Mutational analysis of a minibinder against a diguanylate cyclase

The binder covered a largely hydrophobic stretch of β-strands, with neighboring helices and loops, on a diguanylate cyclase from Enterobacteriaceae. The 63-residue starting design paired its own strand with the target's strands, laid a helix across them and reached one further edge with its C-terminal loop. Every structure and effect reported here was computed, not measured.

Target sequence: MSDLDRFKRINDNYGHLQGDKVLQFVSRLLMDSVRPQDIAARIGGEEFVLLLNQTSSEAALQIAERIRLKLSSVDSASSGGQLPEPITISMGVFTATSTNTSAETCVECADKAMYEAKETGRNRVVVFR

Starting design: QPPPAFTLPIIYAPGLGDEEEYKRNRPKEREITIKLVRDYARKIKNGEDTSGPPFLDLTPLLN

Structure prediction before any mutation:
Amino acid sequence: MSDLDRFKRINDNYGHLQGDKVLQFVSRLLMDSVRPQDIAARIGGEEFVLLLNQTSSEAALQIAERIRLKLSSVDSASSGGQLPEPITISMGVFTATSTNTSAETCVECADKAMYEAKETGRNRVVVFR
Amino acid sequence: QPPPAFTLPIIYAPGLGDEEEYKRNRPKEREITIKLVRDYARKIKNGEDTSGPPFLDLTPLLN
Repeated sequence: MSDLDRFKRINDNYGHLQGDKVLQFVSRLLMDSVRPQDIAARIGGEEFVLLLNQTSSEAALQIAERIRLKLSSVDSASSGGQLPEPITISMGVFTATSTNTSAETCVECADKAMYEAKETGRNRVVVFR
Repeated sequence: QPPPAFTLPIIYAPGLGDEEEYKRNRPKEREITIKLVRDYARKIKNGEDTSGPPFLDLTPLLN
């Protein structure tokens, strides 16, 4: 059973209201992990993005790893029932260091890194090189 | 004189959905994300305040 099917399984096994609680829990975790000048956003059904102001690639990786590890360590009891079973997240990190890098390139690079994280086993962070 | 340093890390955390859903729905999510990044990068480039709501739910824009 792959991590790719876990959220679908949650909706199928526990109903859509439980799936919504899972998404609310993840959204709160992301919100708590950023500063007021940063953005944490939900852009799809289960897709999220963080934009970090004045943050090095190394610091961004540390933030992403902290989020991943926090989520992977939470079970049903510690989440107050918001997570019916343990879940994980795969993340890609891209850091633009030039004002000439287009938004399209930034998103493409971060997306490629995220896809690599899923392909190499999920539950991991990949920094685009 | 050297240009000002510019750093904008993007942590793209794809959802927990399956691969077929990922492939099927990416154009709209990508467009929304690109607009968000473009606006944020412009604010940083211009020295503008990037503070805002603690969390943005942009899924209504998918409809």

Each trial applied mutations to the running best, initially the starting design. All mutations refer to binder residues.

Trial 1. Predicted binding after I11K/F55L/L58Y deteriorated, and the mutations were discarded. I11 had hydrogen-bonded through its backbone to target L50 and packed among target L50, L52, A64, M91 and V93. In a shifted pose, K11 lay against target M1 and E47 instead, suggesting that the hydrophobic site disfavored a charge. L55 also reached less of the target than F55 had, while Y58 kept the backbone bond to target R42.

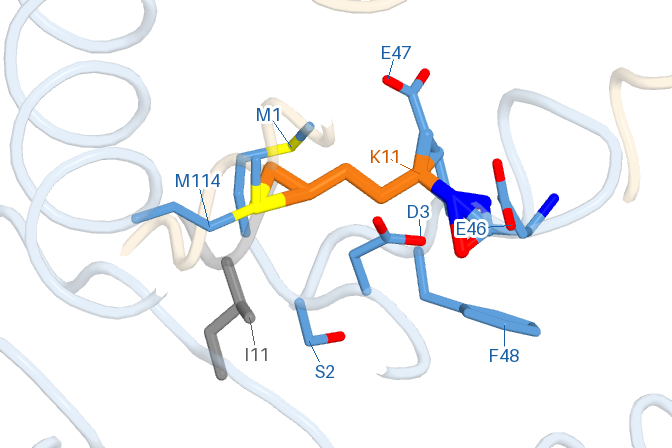
I11K near target M1, E47 and F48, with the old binder overlaid on the new pose (old side chain gray, new orange, target residues blue). In every panel, a dashed line is a polar contact in that particular model; some don't hold up in repeat predictions, and the text doesn't count them.

Trial 2. The binder with F6L/L8A/Y22F was predicted to match the running best and was not retained. F6 had rested on target residues 96–99 and L8 had formed a backbone bond with target A96, whereas their smaller replacements only grazed the target. F22 lost the faint contacts of Y22. The contacts did not explain why these losses cost so little.

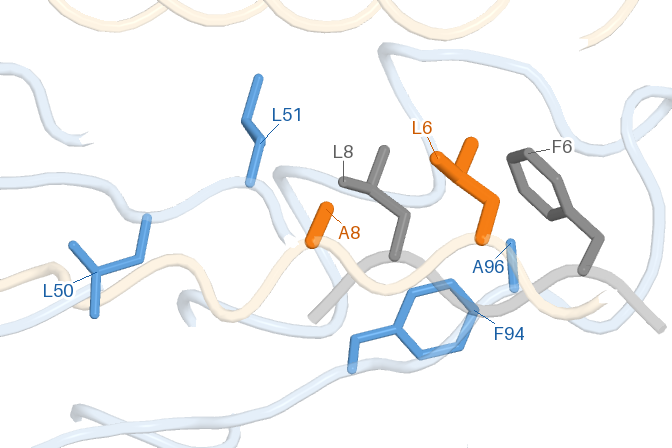
F6L and L8A near target L50, L51, F94 and A96, with the old binder overlaid on the new pose.

Trial 3. With I11M/E21D, modelled binding was essentially unaffected, and the running best stood. The pose shifted, placing M11 against target F48 and I89 and binder L8 against target C106, V107 and A110. These new hydrophobic contacts may have offset those lost. Position 21 made no lasting contact in either form.

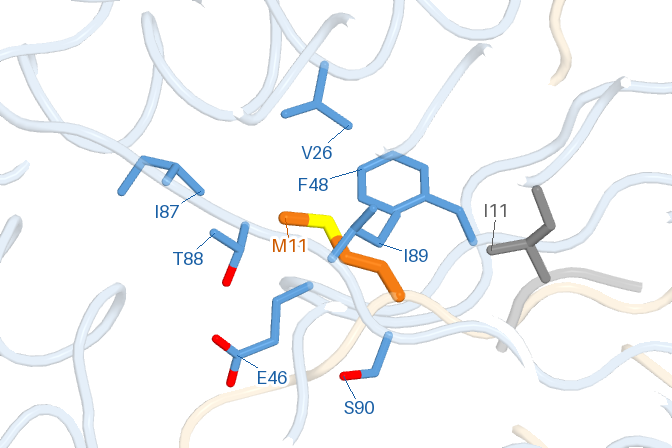
I11M near target F48 and I89, with the old binder overlaid on the new pose.

Trial 4. Predicted binding after Y40W declined, so tyrosine stayed. Y40 had packed against target I39, L51 and N53 and hydrogen-bonded to the backbone of target Q37 and N53. W40 kept the packing and added target L52, but lacked those bonds. Binder L36 and V37 lost contact with target I39 and L51, respectively, suggesting that the larger ring crowded its neighbors.

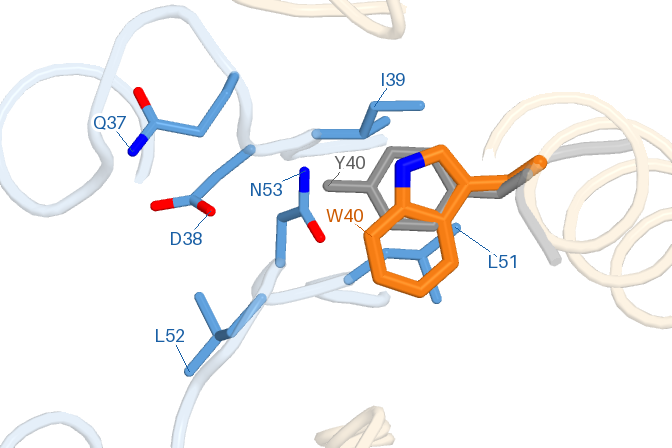
Y40W beside target Q37, I39, L51 and N53.

Trial 5. The binder with T7V/L56F/L62A underperformed the running best in the prediction and was dropped. V7 replaced a hydrogen bond to the backbone of target T55 with packing on target T55, S56 and T95. F56 reproduced the contacts of L56, and A62 gave up a marginal touch on target I43 and G44. Binder Y12 and T33 also left target I43. No single cause could be assigned.

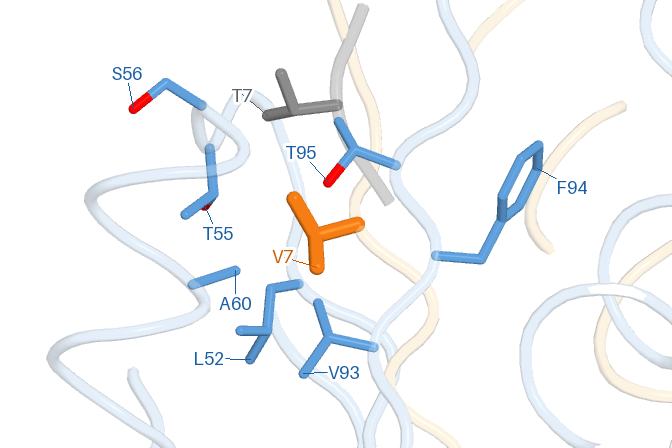
T7V near target T55, S56 and T95, with the old binder overlaid on the new pose.

Trial 6. With L36R, predicted binding suffered, and leucine was kept. L36 had packed from the binder helix onto target I39 and L51, whereas the arginine variant could not be placed reliably. A charged side chain was probably ill suited to these aliphatic partners.

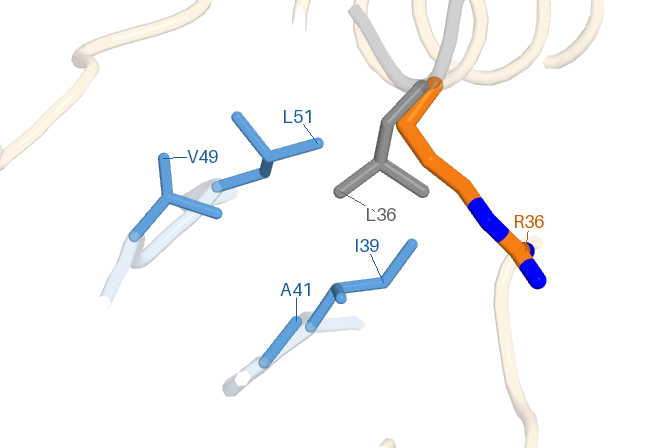
L36R near target I39, A41, V49 and L51.

Trial 7. Predicted binding after P14E/E29M/T33I improved, and this design became the running best. P14 had packed on target S90, M114 and K118. Unlike proline, E14 could donate a backbone hydrogen bond, and it bonded to target S90. It also formed a salt bridge with target K118, although it lay near the like charge of target E47. M29 replaced an acid close to that same E47 with packing on target I43 and E47. I33 offered target I43 and V107 a more hydrophobic partner than threonine. Each change was chemically plausible, but none was tested alone.

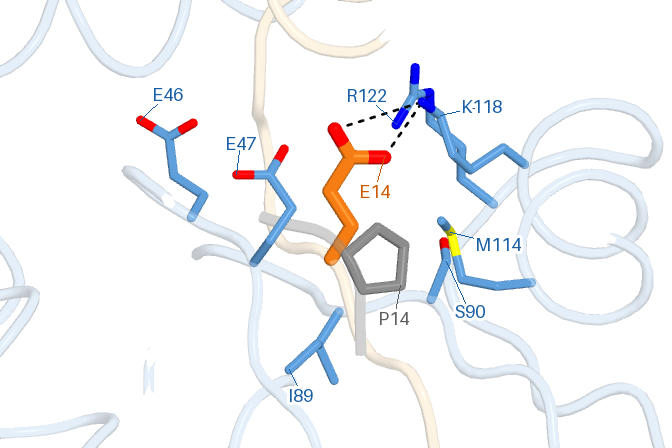
P14E near target E47, S90, M114 and K118.

Trial 8. The binder with L8R was predicted to fall far below the running best and was discarded. L8 had packed on target L51 and formed a backbone bond with target A96, and no dependable pose emerged with arginine. Since alanine had been tolerated here in trial 2, the added charge or length seemed a likelier cause than the loss of leucine.

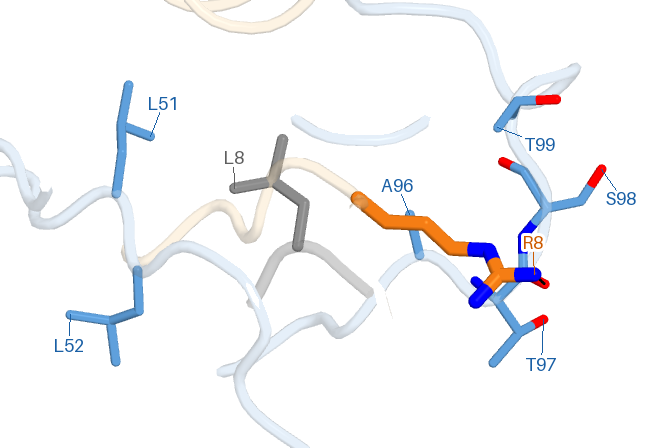
L8R near target L51, L52 and A96.

Trial 9. With E14P/I33T/D49S, computed binding weakened, leaving the running best unchanged. P14 retained only packing on target M114, giving up the backbone bond to target S90 and the salt bridge with target K118. T33 touched the same residues as I33, and position 49 stayed clear of the target. The result suggested that E14, I33 or both had contributed in trial 7.

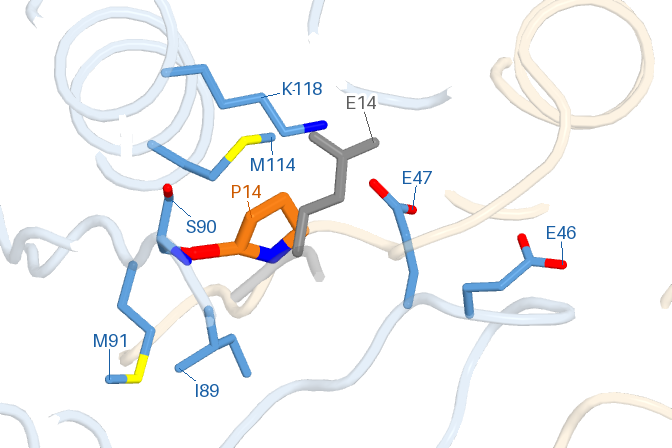
E14P near target S90, M114 and K118.

Trial 10. Predicted binding after R30E/Y40L deteriorated sharply, and neither mutation was kept. R30 had only brushed target V107 and E108, while Y40 had supplied packing and hydrogen bonds around target I39, L51 and N53. The variant gave no trustworthy pose. An acid near target E108, the loss of the aromatic ring, or both could have been responsible.

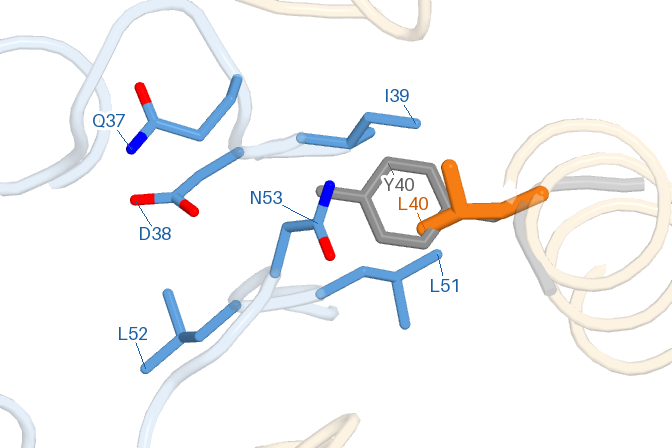
Y40L near target I39, L51 and N53.

Trial 11. The binder with K23E/Y40F was predicted to outbind the running best and replaced it. F40 preserved the packing on target I39, L51 and N53 without the hydroxyl's hydrogen bonds, which were thus apparently dispensable. E23 lost the slight contact of K23 with target Y115. Elsewhere, binder T7 gained a backbone bond with target T55, and binder Y22 settled on target E47. The mutated residues' own contacts did not explain the gain.

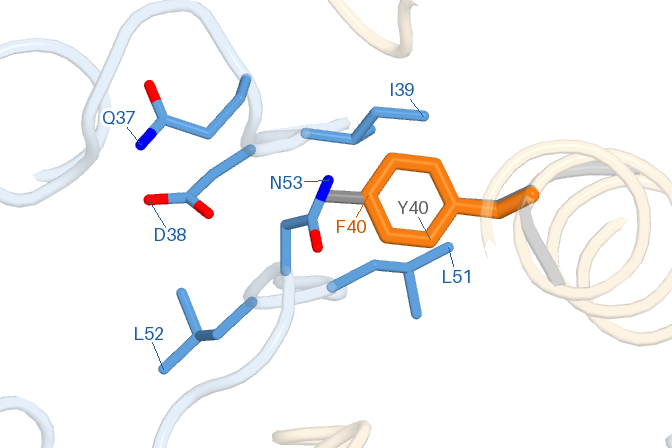
Y40F beside target Q37, I39, L51 and N53.

Trial 12. With I11F/F40I/I44V, predicted binding suffered, and the set was dropped. The pose shifted, and F11 moved its backbone bond from target L50 to F48, packing on target L30, F48, I89 and M91. I40 lost target N53, and V44 exchanged target N53 and Q54 for T99. Reduced helix packing around target N53 may have contributed, though the mutations were not separated.

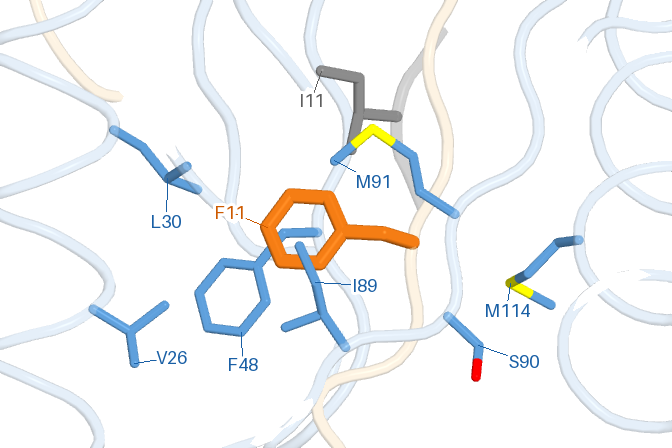
I11F near target L30, F48, I89 and M91, with the old binder overlaid on the new pose.

Trial 13. Predicted binding after P9V improved greatly, giving a new running best. P9 had formed a backbone bond with target L52 and packed on target L52, T55, A60 and T95. V9 instead bonded to target L50 and packed on target L50, M91 and V93, the site previously held by binder I11. The strand had slid by two residues, bringing binder T7 to the former proline site and binder I11 to target F48 and I89. Valine favors β-structure and has the backbone NH that proline lacks, which probably enabled this new pairing.

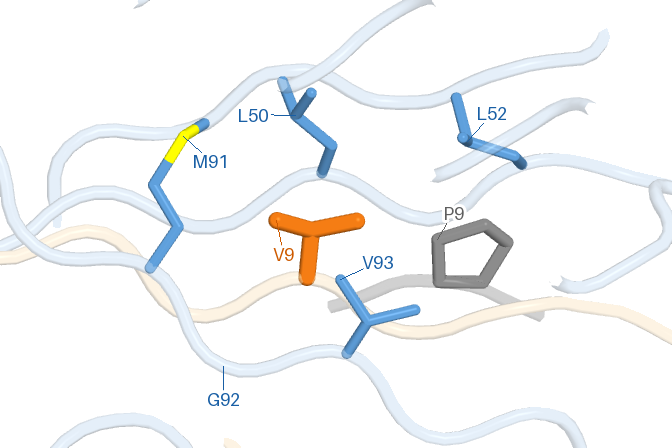
P9V near target L50, M91 and V93, with the old binder overlaid on the new pose.

Trial 14. The binder with V37R/K43R was predicted to underperform the running best and was not retained. R37 kept valine's contacts with target L51 and A103, reached target C106 and hydrogen-bonded to the backbone of target T101. R43 kept lysine's salt bridge with target D5 and added a hydrogen bond to target S2. Placing a charge in the hydrophobic site at position 37 may have outweighed these additions.

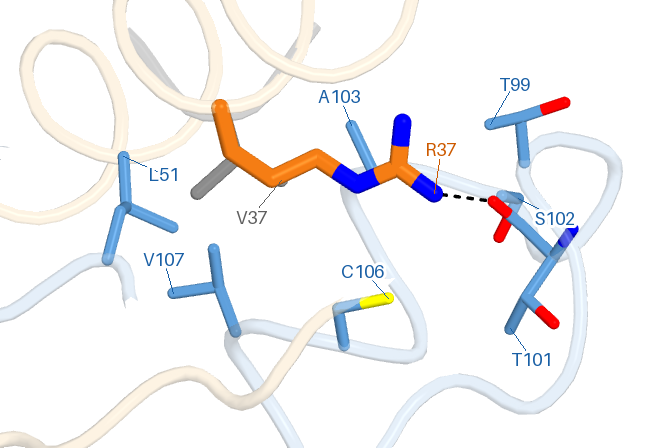
V37R near target L51, T101, A103 and C106.

Trial 15. With R30K, modelled binding was about the same, and arginine stayed. In this pose R30 formed salt bridges with target E47 and D111, whereas K30 paired with target E108 and D111. Either positive side chain appeared to suit this acidic patch.

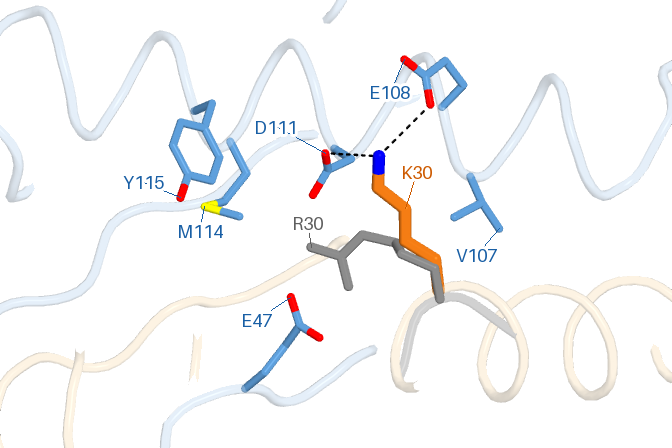
R30K near target E47, E108 and D111.

Trial 16. Predicted binding after I33A/F40A deteriorated, so both larger residues were kept. I33 had covered target I43, V49 and V107, but A33 reached only V107. F40 had covered target I39, L51, L52 and N53, but A40 reached only L51. The reduced hydrophobic packing beneath the helix was the likely cause.

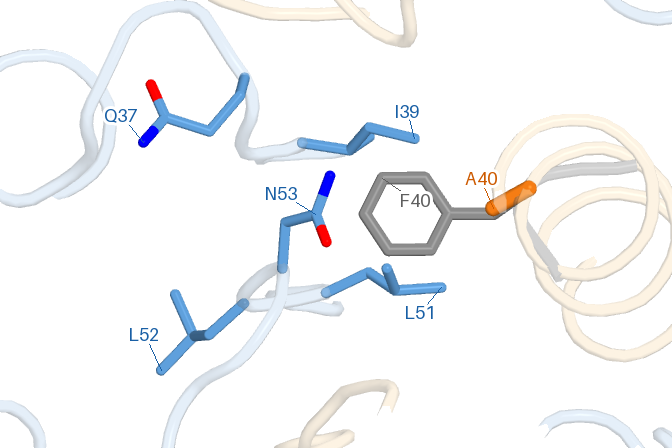
F40A near target I39, L51, L52 and N53.

Trial 17. The binder with F40Y matched the running best in the prediction and did not replace it. Y40 restored the hydrogen bonds to the backbone of target Q37 and N53 and kept the packing, except on target L52. In this pose, the hydroxyl appeared to make little difference.

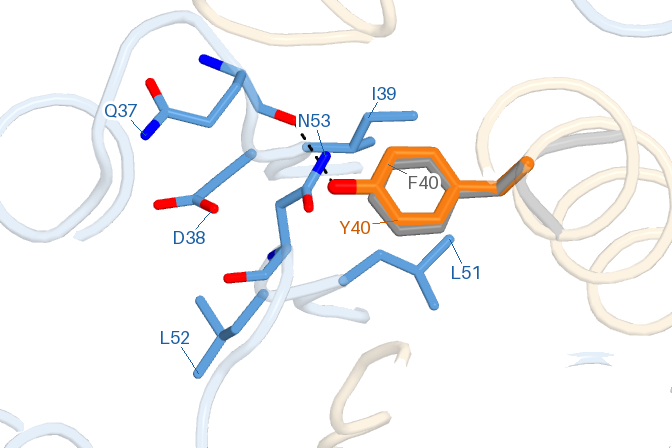
F40Y beside target Q37, I39, L51 and N53.

The best design overall came from trial 13 and carried P9V/P14E/K23E/E29M/T33I/Y40F. Its interface was modelled with confidence, and its predicted binding was far better than that of the starting design.

Final design: QPPPAFTLVIIYAEGLGDEEEYERNRPKMREIIIKLVRDFARKIKNGEDTSGPPFLDLTPLLN

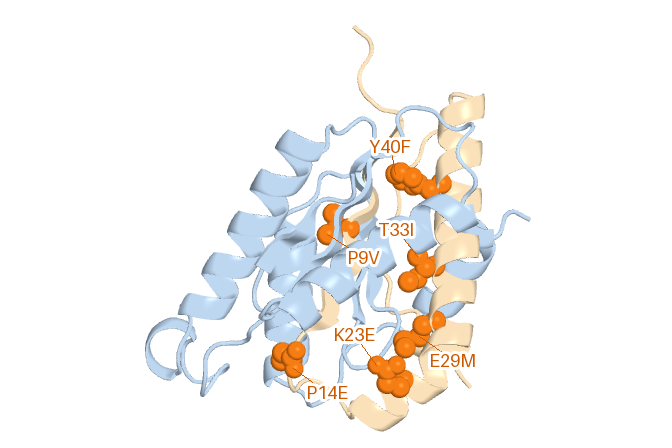
The final complex, with the target pale blue, the binder pale orange and side chains that differ from the start as orange spheres.

The predictions favored, above all, a binder strand with continuous backbone pairing to the target strands on both sides. Valine rather than proline at binder position 9 gave the only large gain. Hydrophobic side chains filled out the strand interface: L8 on target L51, C106 and A110, V9 on target L50, M91 and V93, I10 on target A110 and M114, and I11 on target F48 and I89. Just beyond the strand, binder E14 paired with target R122.

On the binder helix, the predictions favored aliphatic residues at 33, 36 and 37, facing target I39, I43, V49, L51, A103 and V107. Position 40 suited phenylalanine or tyrosine, and position 30 suited arginine or lysine opposite target D111. In the binder's C-terminal loop, F55 packed around target M31 and F48, while L56 and L58 made backbone bonds to target R42, though none of these was varied alone.

The clearest changes to avoid were arginine at binder position 8 or 36 and tryptophan at 40. Lysine at 11, arginine at 37, glutamate at 30 and leucine, isoleucine or alanine at 40 were also associated with weaker predicted binding, but were tested only alongside other mutations.